The starting design was an 88-residue helical minibinder, modelled against a Knr4/Smi1-like domain-containing protein from Bacillales.

Target sequence: MGIKEILQEINEIENCKVNPSEGLPENIEEGDVLPKDLLEFYNICAGVDLFTNADFGITIVGPEKLVLANPIIVGEKCEYDISSHWYIIADLGSGNYLSIDLHPNRLGKCYDSHWDSHGVVGSSTVVANSFTDLLNRLLVSKGEGDSWYWYSDDFESLGDAYDGIELE

Starting binder: MKKRERDERVMEYMKKIGEFLKENPEEKEKFIKYLREKGIDEELIEEFLKYVDKGEEIDVEKAREILREFWHVIRNNKKFYEMMIRLR

This is the structural model for those sequences.
């Protein structure tokens, strides 16, 4: 499904909410890129609250909270690591997040940014290949089960954020 | 990714790091000095060194703690960052 269809479906789900539009993100660093699907998303809404009464409900952040992940999660910016291009995309609660990569070469990949996993080689699970892919996977999960969908035994691995990286 | 597969990746990475530092004692000394300068907990450094130098086993949860805590500081030093990426 595309962004418009996803948002229409979310509006029909009782424990989900599409938050009213609040403009576009203003905290994107020079050189980083807002992918087209996320741009379309923020033109329509300021994030969504998904499955708010379930164990694995999630908030997709509004444009003002689409900010660099490292200052939020670690307490400071990072200069060299690929995680310097990761932005908060979802709030999982309890100080845990998902991040989205806004680097042009990895654009839109989403990662597990739990407090004990964020930006660590081998622990940075790719949870989705794009923002649209993330939303579709979250809708399929319905916030149910014994874990976030990327921890499930039936989750087909998308790899680790650090797979295939070349040093310059 | 399945828990077992993630656990295996963590332990394999820890092994590669340990083997490299054991085979390169001058680099190990620089690495450890840097961790101390950045305020990494000395008990955690000692557990890592027992693993590297004496082959003392660590479980996956300790390995994760070591990697996480060391990574947050070493990734701010270009030489150590590149070393860690090459070893992955």
């Amino acid at each position: 499904m595309g962004i418009k269809e996803i948002l229409q479906e979310i509006n029909e789900i009782e424990n989900c909410k599409v938050n009213p539009s609040e403009g576009l993100p203003e905290n994107i660093e020079e050189g980083d890129v807002l992918p087209k699907d996320l741009l379309e998303f923020y033109n329509i809404c300021a994030g969504v609250d998904l499955f708010t009464n379930a164990d694995f409900g999630i908030t997709i952040v509004g444009p003002e909270k689409l900010v660099l992940a490292n200052p939020i999660i670690v307490g400071e910016k990072c200069e060299y690591d690929i995680s310097s291009h990761w932005y908060i995309i979802a709030d999982l609660g309890s100080g845990n997040y998902l991040s989205i990569d806004l680097h042009p070469n990895r654009l839109g990949k989403c990662y597990d940014s739990h407090w004990d996993s964020h930006g660590v080689v081998g622990s940075s699970t790719v949870v989705a290949n794009s923002f649209t892919d993330l939303l579709n996977r979250l809708l399929v999960s319905k916030g149910e089960g014994d874990s976030w969908y990327w921890y499930s035994d039936d989750f087909e691995s998308l790899g680790d954020a650090y797979d295939g990286i070349e040093l310059e | 990714m399945k828990k077992r597969e993630r656990d295996e990746r963590v332990m394999e990475y820890m092994k590669k790091i340990g083997e490299f530092l054991k085979e390169n004692p001058e680099e190990k000394e620089k690495f450890i000095k840097y961790l101390r300068e950045k305020g990494i907990d000395e008990e955690l450094i000692e557990e890592f060194l027992k693993y590297v130098d004496k082959g003392e086993e660590i479980d996956v949860e300790k390995a994760r703690e070591i990697l996480r805590e060391f990574w947050h500081v070493i990734r701010n030093n270009k030489k150590f960052y590149e070393m860690m990426i090459r070893l992955r």

The binder lay mainly across target loops. From helix 4, its W71 rested against target G119, V120, V121 and Y162, while its R75 reached toward target D81. Helix 5 ran past target Y80 and L167, and the binder's N-terminus lay beside target W150.

All structures and effects on binding here were computed, not measured. Each variant was built on and compared with the parent sequence, meaning the best design up to that point.

The first variant carried R9->N in helix 1 and K78->E in helix 5. R9 had formed a salt bridge with target D163, and K78 had leaned on target Y80. Against the parent sequence, the pair likely lost on predicted binding. E78 still met Y80, but the short, neutral N9 only grazed target G122, so the missing salt bridge was a plausible cost.

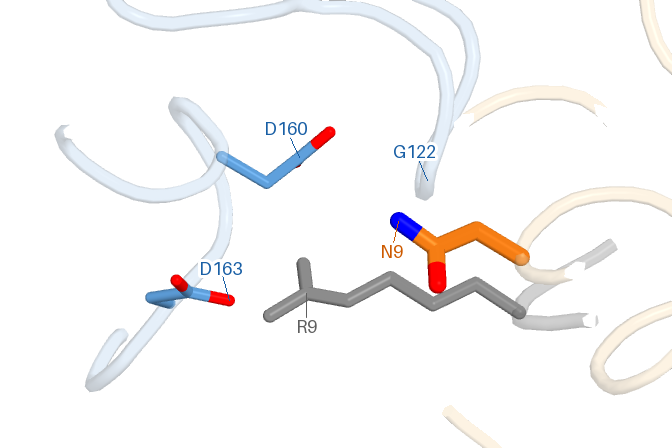
R9->N near target G122, D160 and D163, with the old side chain gray, the new one orange and target residues blue. Throughout, dashed lines are the polar contacts of just the one model drawn; the text goes by what most predictions agree on, which may be fewer bonds.

R75->H and N76->W altered neighbors in helix 4. R75 had hydrogen-bonded to target N70 and S83 and lain against C78 and D81, while N76 had hydrogen-bonded to target E76. The binder bearing both was predicted to stick far worse than the parent sequence. It could not be placed reliably. Histidine probably lacked arginine's reach and steady charge, though the bulky tryptophan may also have interfered.

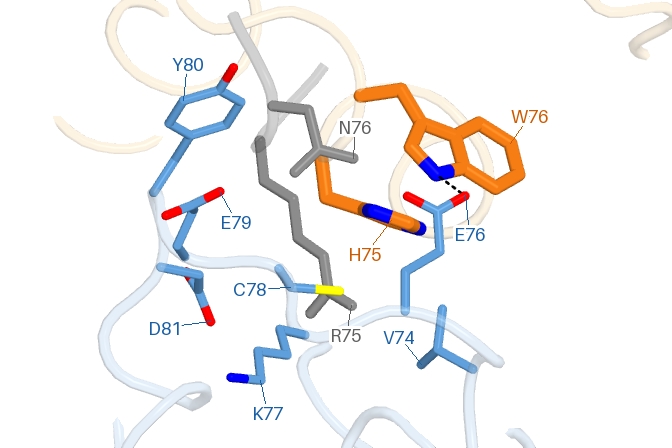
R75->H and N76->W with target V74, E76, C78 and D81.

E82->M changed a helix 5 contact with target L167. Alongside it, R88->L changed the C-terminal residue, which had touched target V121 and I165 and hydrogen-bonded to the backbone of Y162 and I165. In the prediction, these replacements made binding worse. M82 kept its contact, but L88 retained only V121, suggesting that the terminal hydrogen bonds mattered.

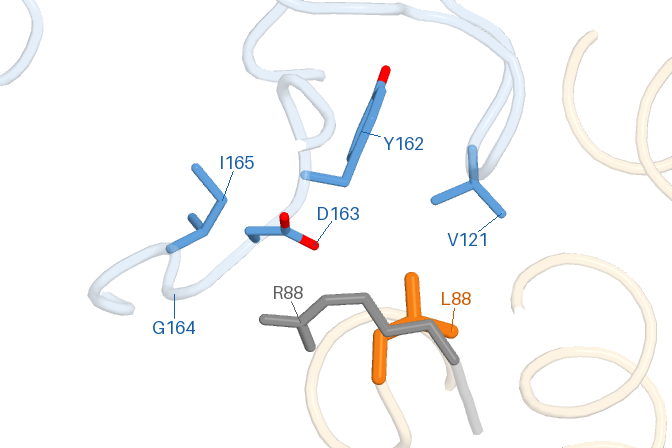
R88->L with target V121, Y162 and I165.

R75->Y replaced the arginine held by target N70 and S83, and I85->K replaced a helix 5 residue nestled against target Y162 and L167. Had the binder taken on both, the expected result would have been a large loss of binding. No dependable pose emerged. A rigid ring may have suited the arginine's polar site poorly, and lysine would have brought charge to a hydrophobic patch.

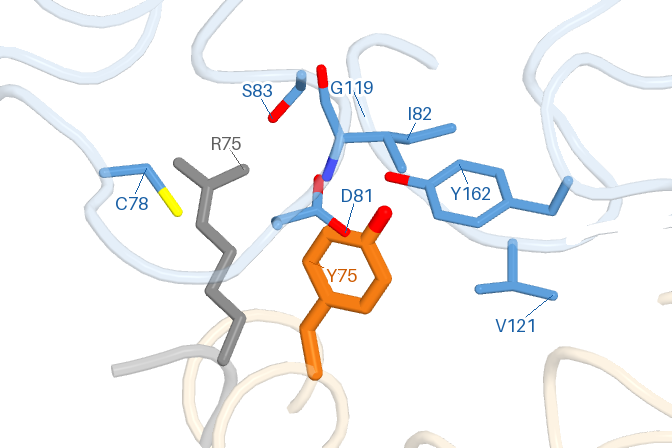
R75->Y, laid onto the parent's pose, with target C78, D81 and S83.

Next came R6->V and K78->W, at binder positions that had rested on target Y151 and Y80, respectively. This variant lost heavily to the parent sequence on computed binding. Its placement was uncertain, so contacts offered no explanation, though both changes removed long, positive side chains facing an acidic target.

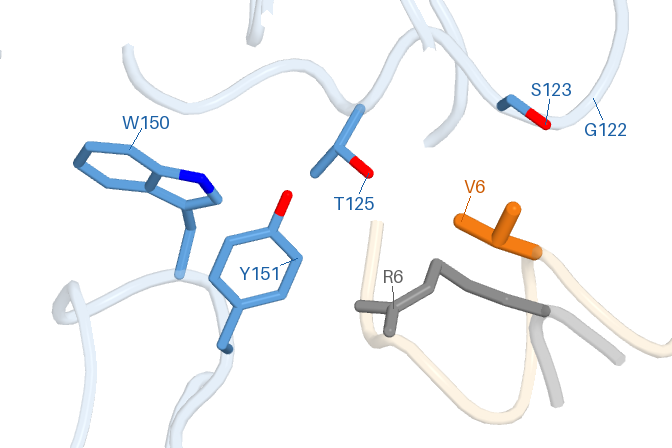
R6->V, laid onto the parent's pose, with target S123, W150 and Y151.

K78->V and E82->I changed the helix 5 residues lying against target Y80 and L167. The binder bearing them was expected to hold the target far more weakly than the parent sequence. No clear binding arrangement was found. Both new residues branch at the beta carbon, which may have strained the helix.

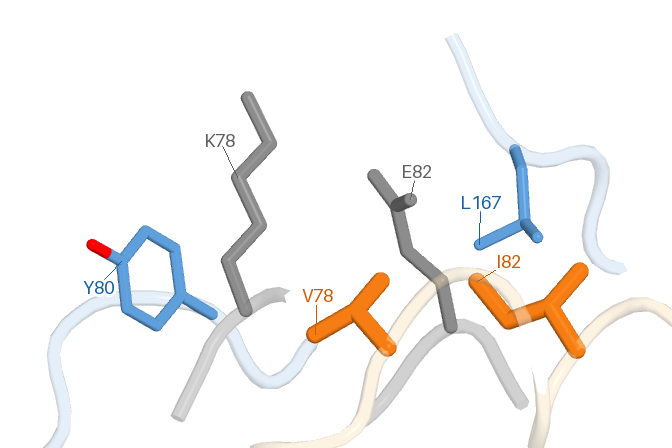
K78->V and E82->I, laid onto the parent's pose, with target Y80 and L167.

Another variant paired R75->Y, at the contact with target N70 and S83, with N77->G, at a binder loop residue that had only brushed target Y80. Together they made modelled binding far worse. The pose was again unresolved. Every variant lacking R75 had fared similarly, which pointed to the arginine, although it was never replaced alone.

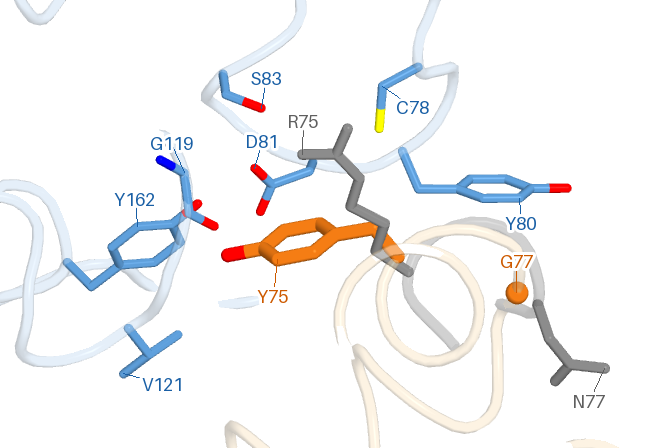
R75->Y and N77->G, laid onto the parent's pose, with target Y80, D81 and S83.

M1->L came with I85->Y. M1 had touched target G159 and made a backbone-to-backbone hydrogen bond with W150, while I85 had sat against target Y162 and L167. Adopting both would have brought a large predicted drop in binding. There was no trustworthy pose to inspect. Leucine can offer the same backbone bond, so crowding by tyrosine seemed the likelier cause.

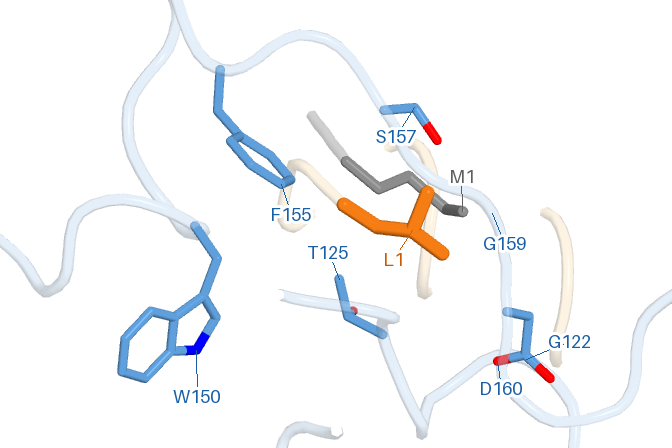
M1->L with target T125, W150 and G159.

R64->P changed a helix 4 residue that had skimmed target S123, and I85->M again changed the contact with target Y162 and L167. Against the parent sequence, this pair likely won on predicted binding. P64 made no lasting contact, whereas M85 kept both partners and added target I165. Binder L67 also met target V120, although some other helix 4 contacts fell away. Flexible methionine may have fitted the patch without lysine's charge or tyrosine's bulk, but proline could also have adjusted the helix. Both replacements were carried forward.

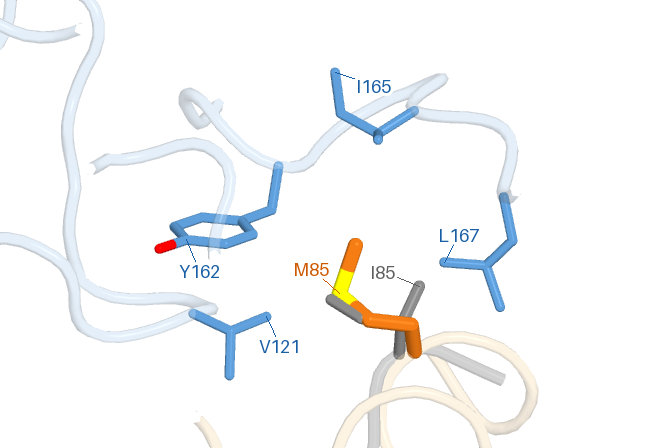
I85->M with target Y162, I165 and L167.

V10->I and Y81->F followed. V10 had lightly touched target G122 and S123. Y81 had lain against target Y80 and D81, hydrogen-bonding to D81 and the I82 backbone. This binder was predicted to stick far worse than the new parent sequence. It had no well-defined position on the target. Loss of the tyrosine hydroxyl was a reasonable suspect, though the larger I10 could not be excluded.

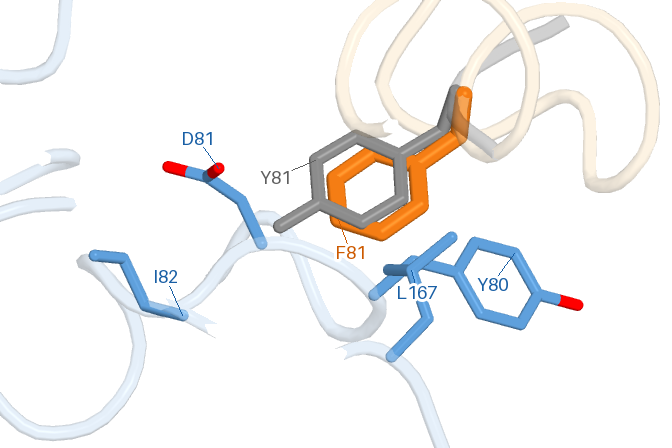
Y81->F, laid onto the parent's pose, with target Y80, D81 and I82.

W71->N was combined with M85->A. W71 had covered target V120, V121 and Y162 and hydrogen-bonded to the G119 backbone, while M85 had spanned target Y162, I165 and L167. The replacements made computed binding much weaker. The complex could not be modelled with confidence, probably because so much nonpolar surface had been removed.

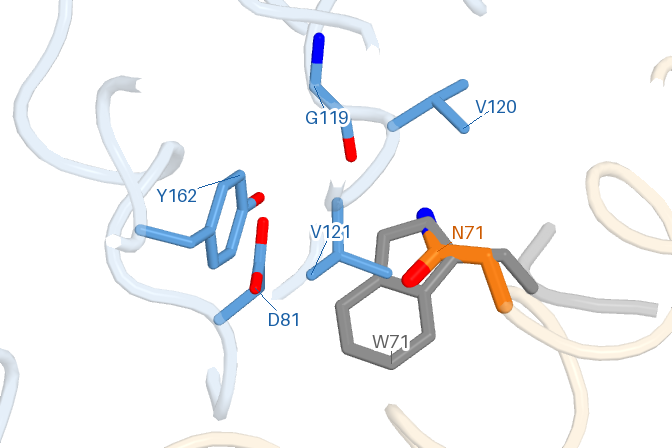
W71->N, laid onto the parent's pose, with target G119, V120, V121 and Y162.

N76->Q changed the hydrogen-bond partner of target E76, and R88->K changed the residue bonded to the backbone of target Y162 and I165. Taking on both gave an expected improvement in binding. Q76 kept its bond and also rested against E76, perhaps through its extra methylene, while K88 preserved the backbone bonds that leucine had lost. Elsewhere, binder E5 and R75 picked up hydrogen bonds to target S157 and S83, respectively. Both replacements joined the parent sequence.

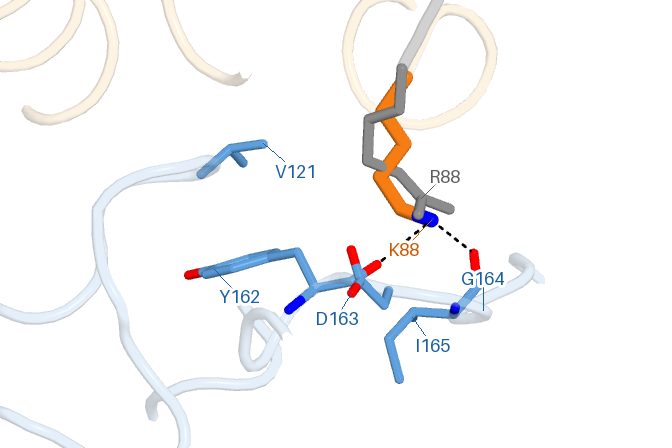
R88->K with target V121, Y162 and I165.

W71->N was then paired with K88->R, altering the ring over target V120, V121 and Y162 and the lysine bonded to target Y162 and I165. The variant fell far behind the parent sequence on predicted binding. N71 scarcely reached target G119 through V121, and R88 bonded to Y162 but not I165. Since arginine had served at position 88 in earlier parents, the missing tryptophan was probably the larger cost.

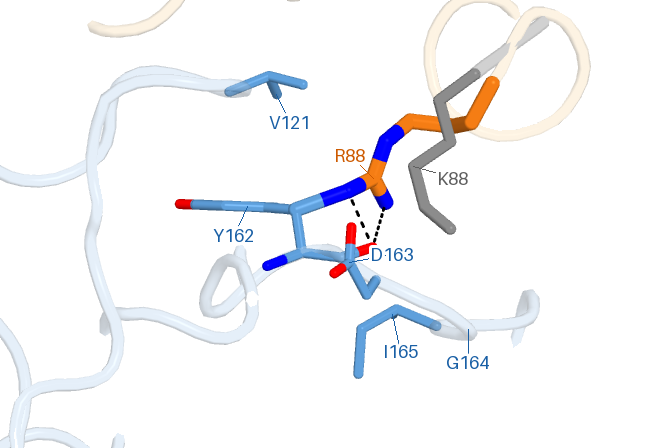
K88->R with target V121, Y162 and I165.

R6->K and H72->Y changed a helix 1 residue resting on target S123 and a helix 4 residue just within reach of target V74 and E76. The binder bearing them was predicted to stick better than the parent sequence. K6 kept S123 and added a salt bridge to target D112 and hydrogen bonds to S117 and Y151. Y72 settled against target V74 and V120 and hydrogen-bonded to the H118 backbone. Lysine seemed to fit a polar site that arginine had not used, and tyrosine to fill a gap. Either could have explained the gain, and both were kept.

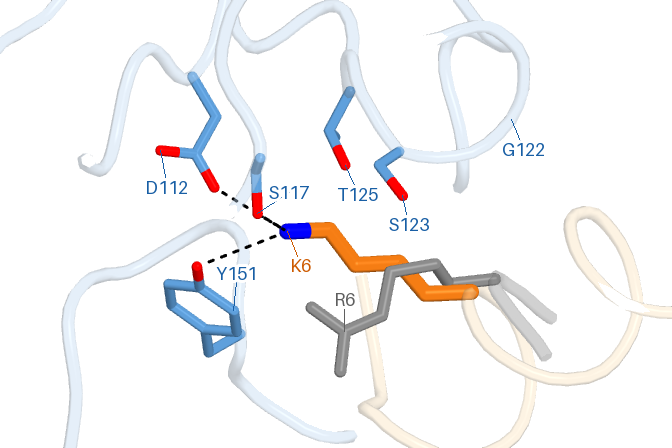
R6->K with target D112, S117, S123 and Y151.

R9->L and W71->F changed an arginine now lying against target G122 and the tryptophan that touched target D81, V120, V121 and Y162 and bonded to the G119 backbone. They made modelled binding far worse. No reliable pose remained. Phenylalanine is smaller than tryptophan and lacks its ring NH, so aromatic character alone may have been insufficient, though losing R9 could have contributed.

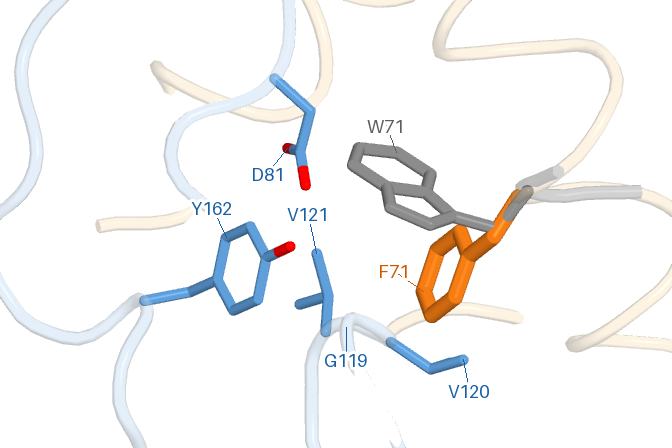
W71->F, laid onto the parent's pose, with target G119, V120, V121 and Y162.

The best design overall carried R6->K, R64->P, H72->Y, N76->Q, I85->M and R88->K. It was predicted to bind far better than the starting design, with a confidently modelled interface.

Final binder: MKKREKDERVMEYMKKIGEFLKENPEEKEKFIKYLREKGIDEELIEEFLKYVDKGEEIDVEKAPEILREFWYVIRQNKKFYEMMMRLK

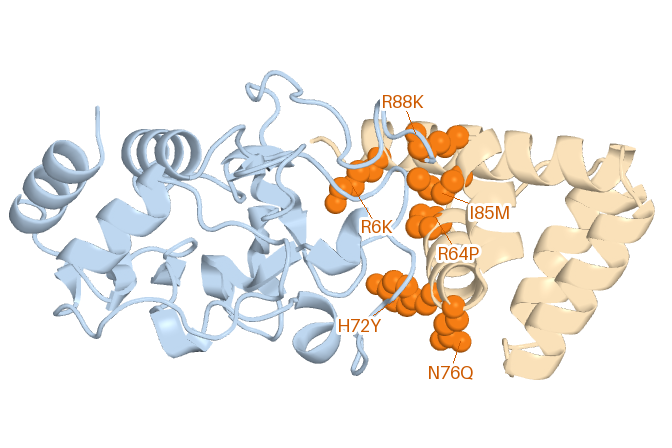
The whole final complex, with the target pale blue, the binder pale orange and side chains that differ from the start as orange spheres.

Because replacements always came in pairs, the preferences at single positions remained inferences. The predictions favored a binder core of W71, a broad ring donating a hydrogen bond to target G119, together with a long, positive R75 and a hydroxyl-bearing Y81 around target D81. Around that core, they favored lysine at 6 for target D112, tyrosine at 72 for target V74 and V120, and glutamine at 76 for target E76. Near target Y162 and I165, they favored flexible, nonpolar methionine at 85 and hydrogen-bonding lysine at 88. They disfavored variants that shrank W71, put rings at 75, removed the Y81 hydroxyl, took positive charge from 6, 9, 78 or 88, made 82 hydrophobic, or gave 85 a charged, bulky or very small side chain.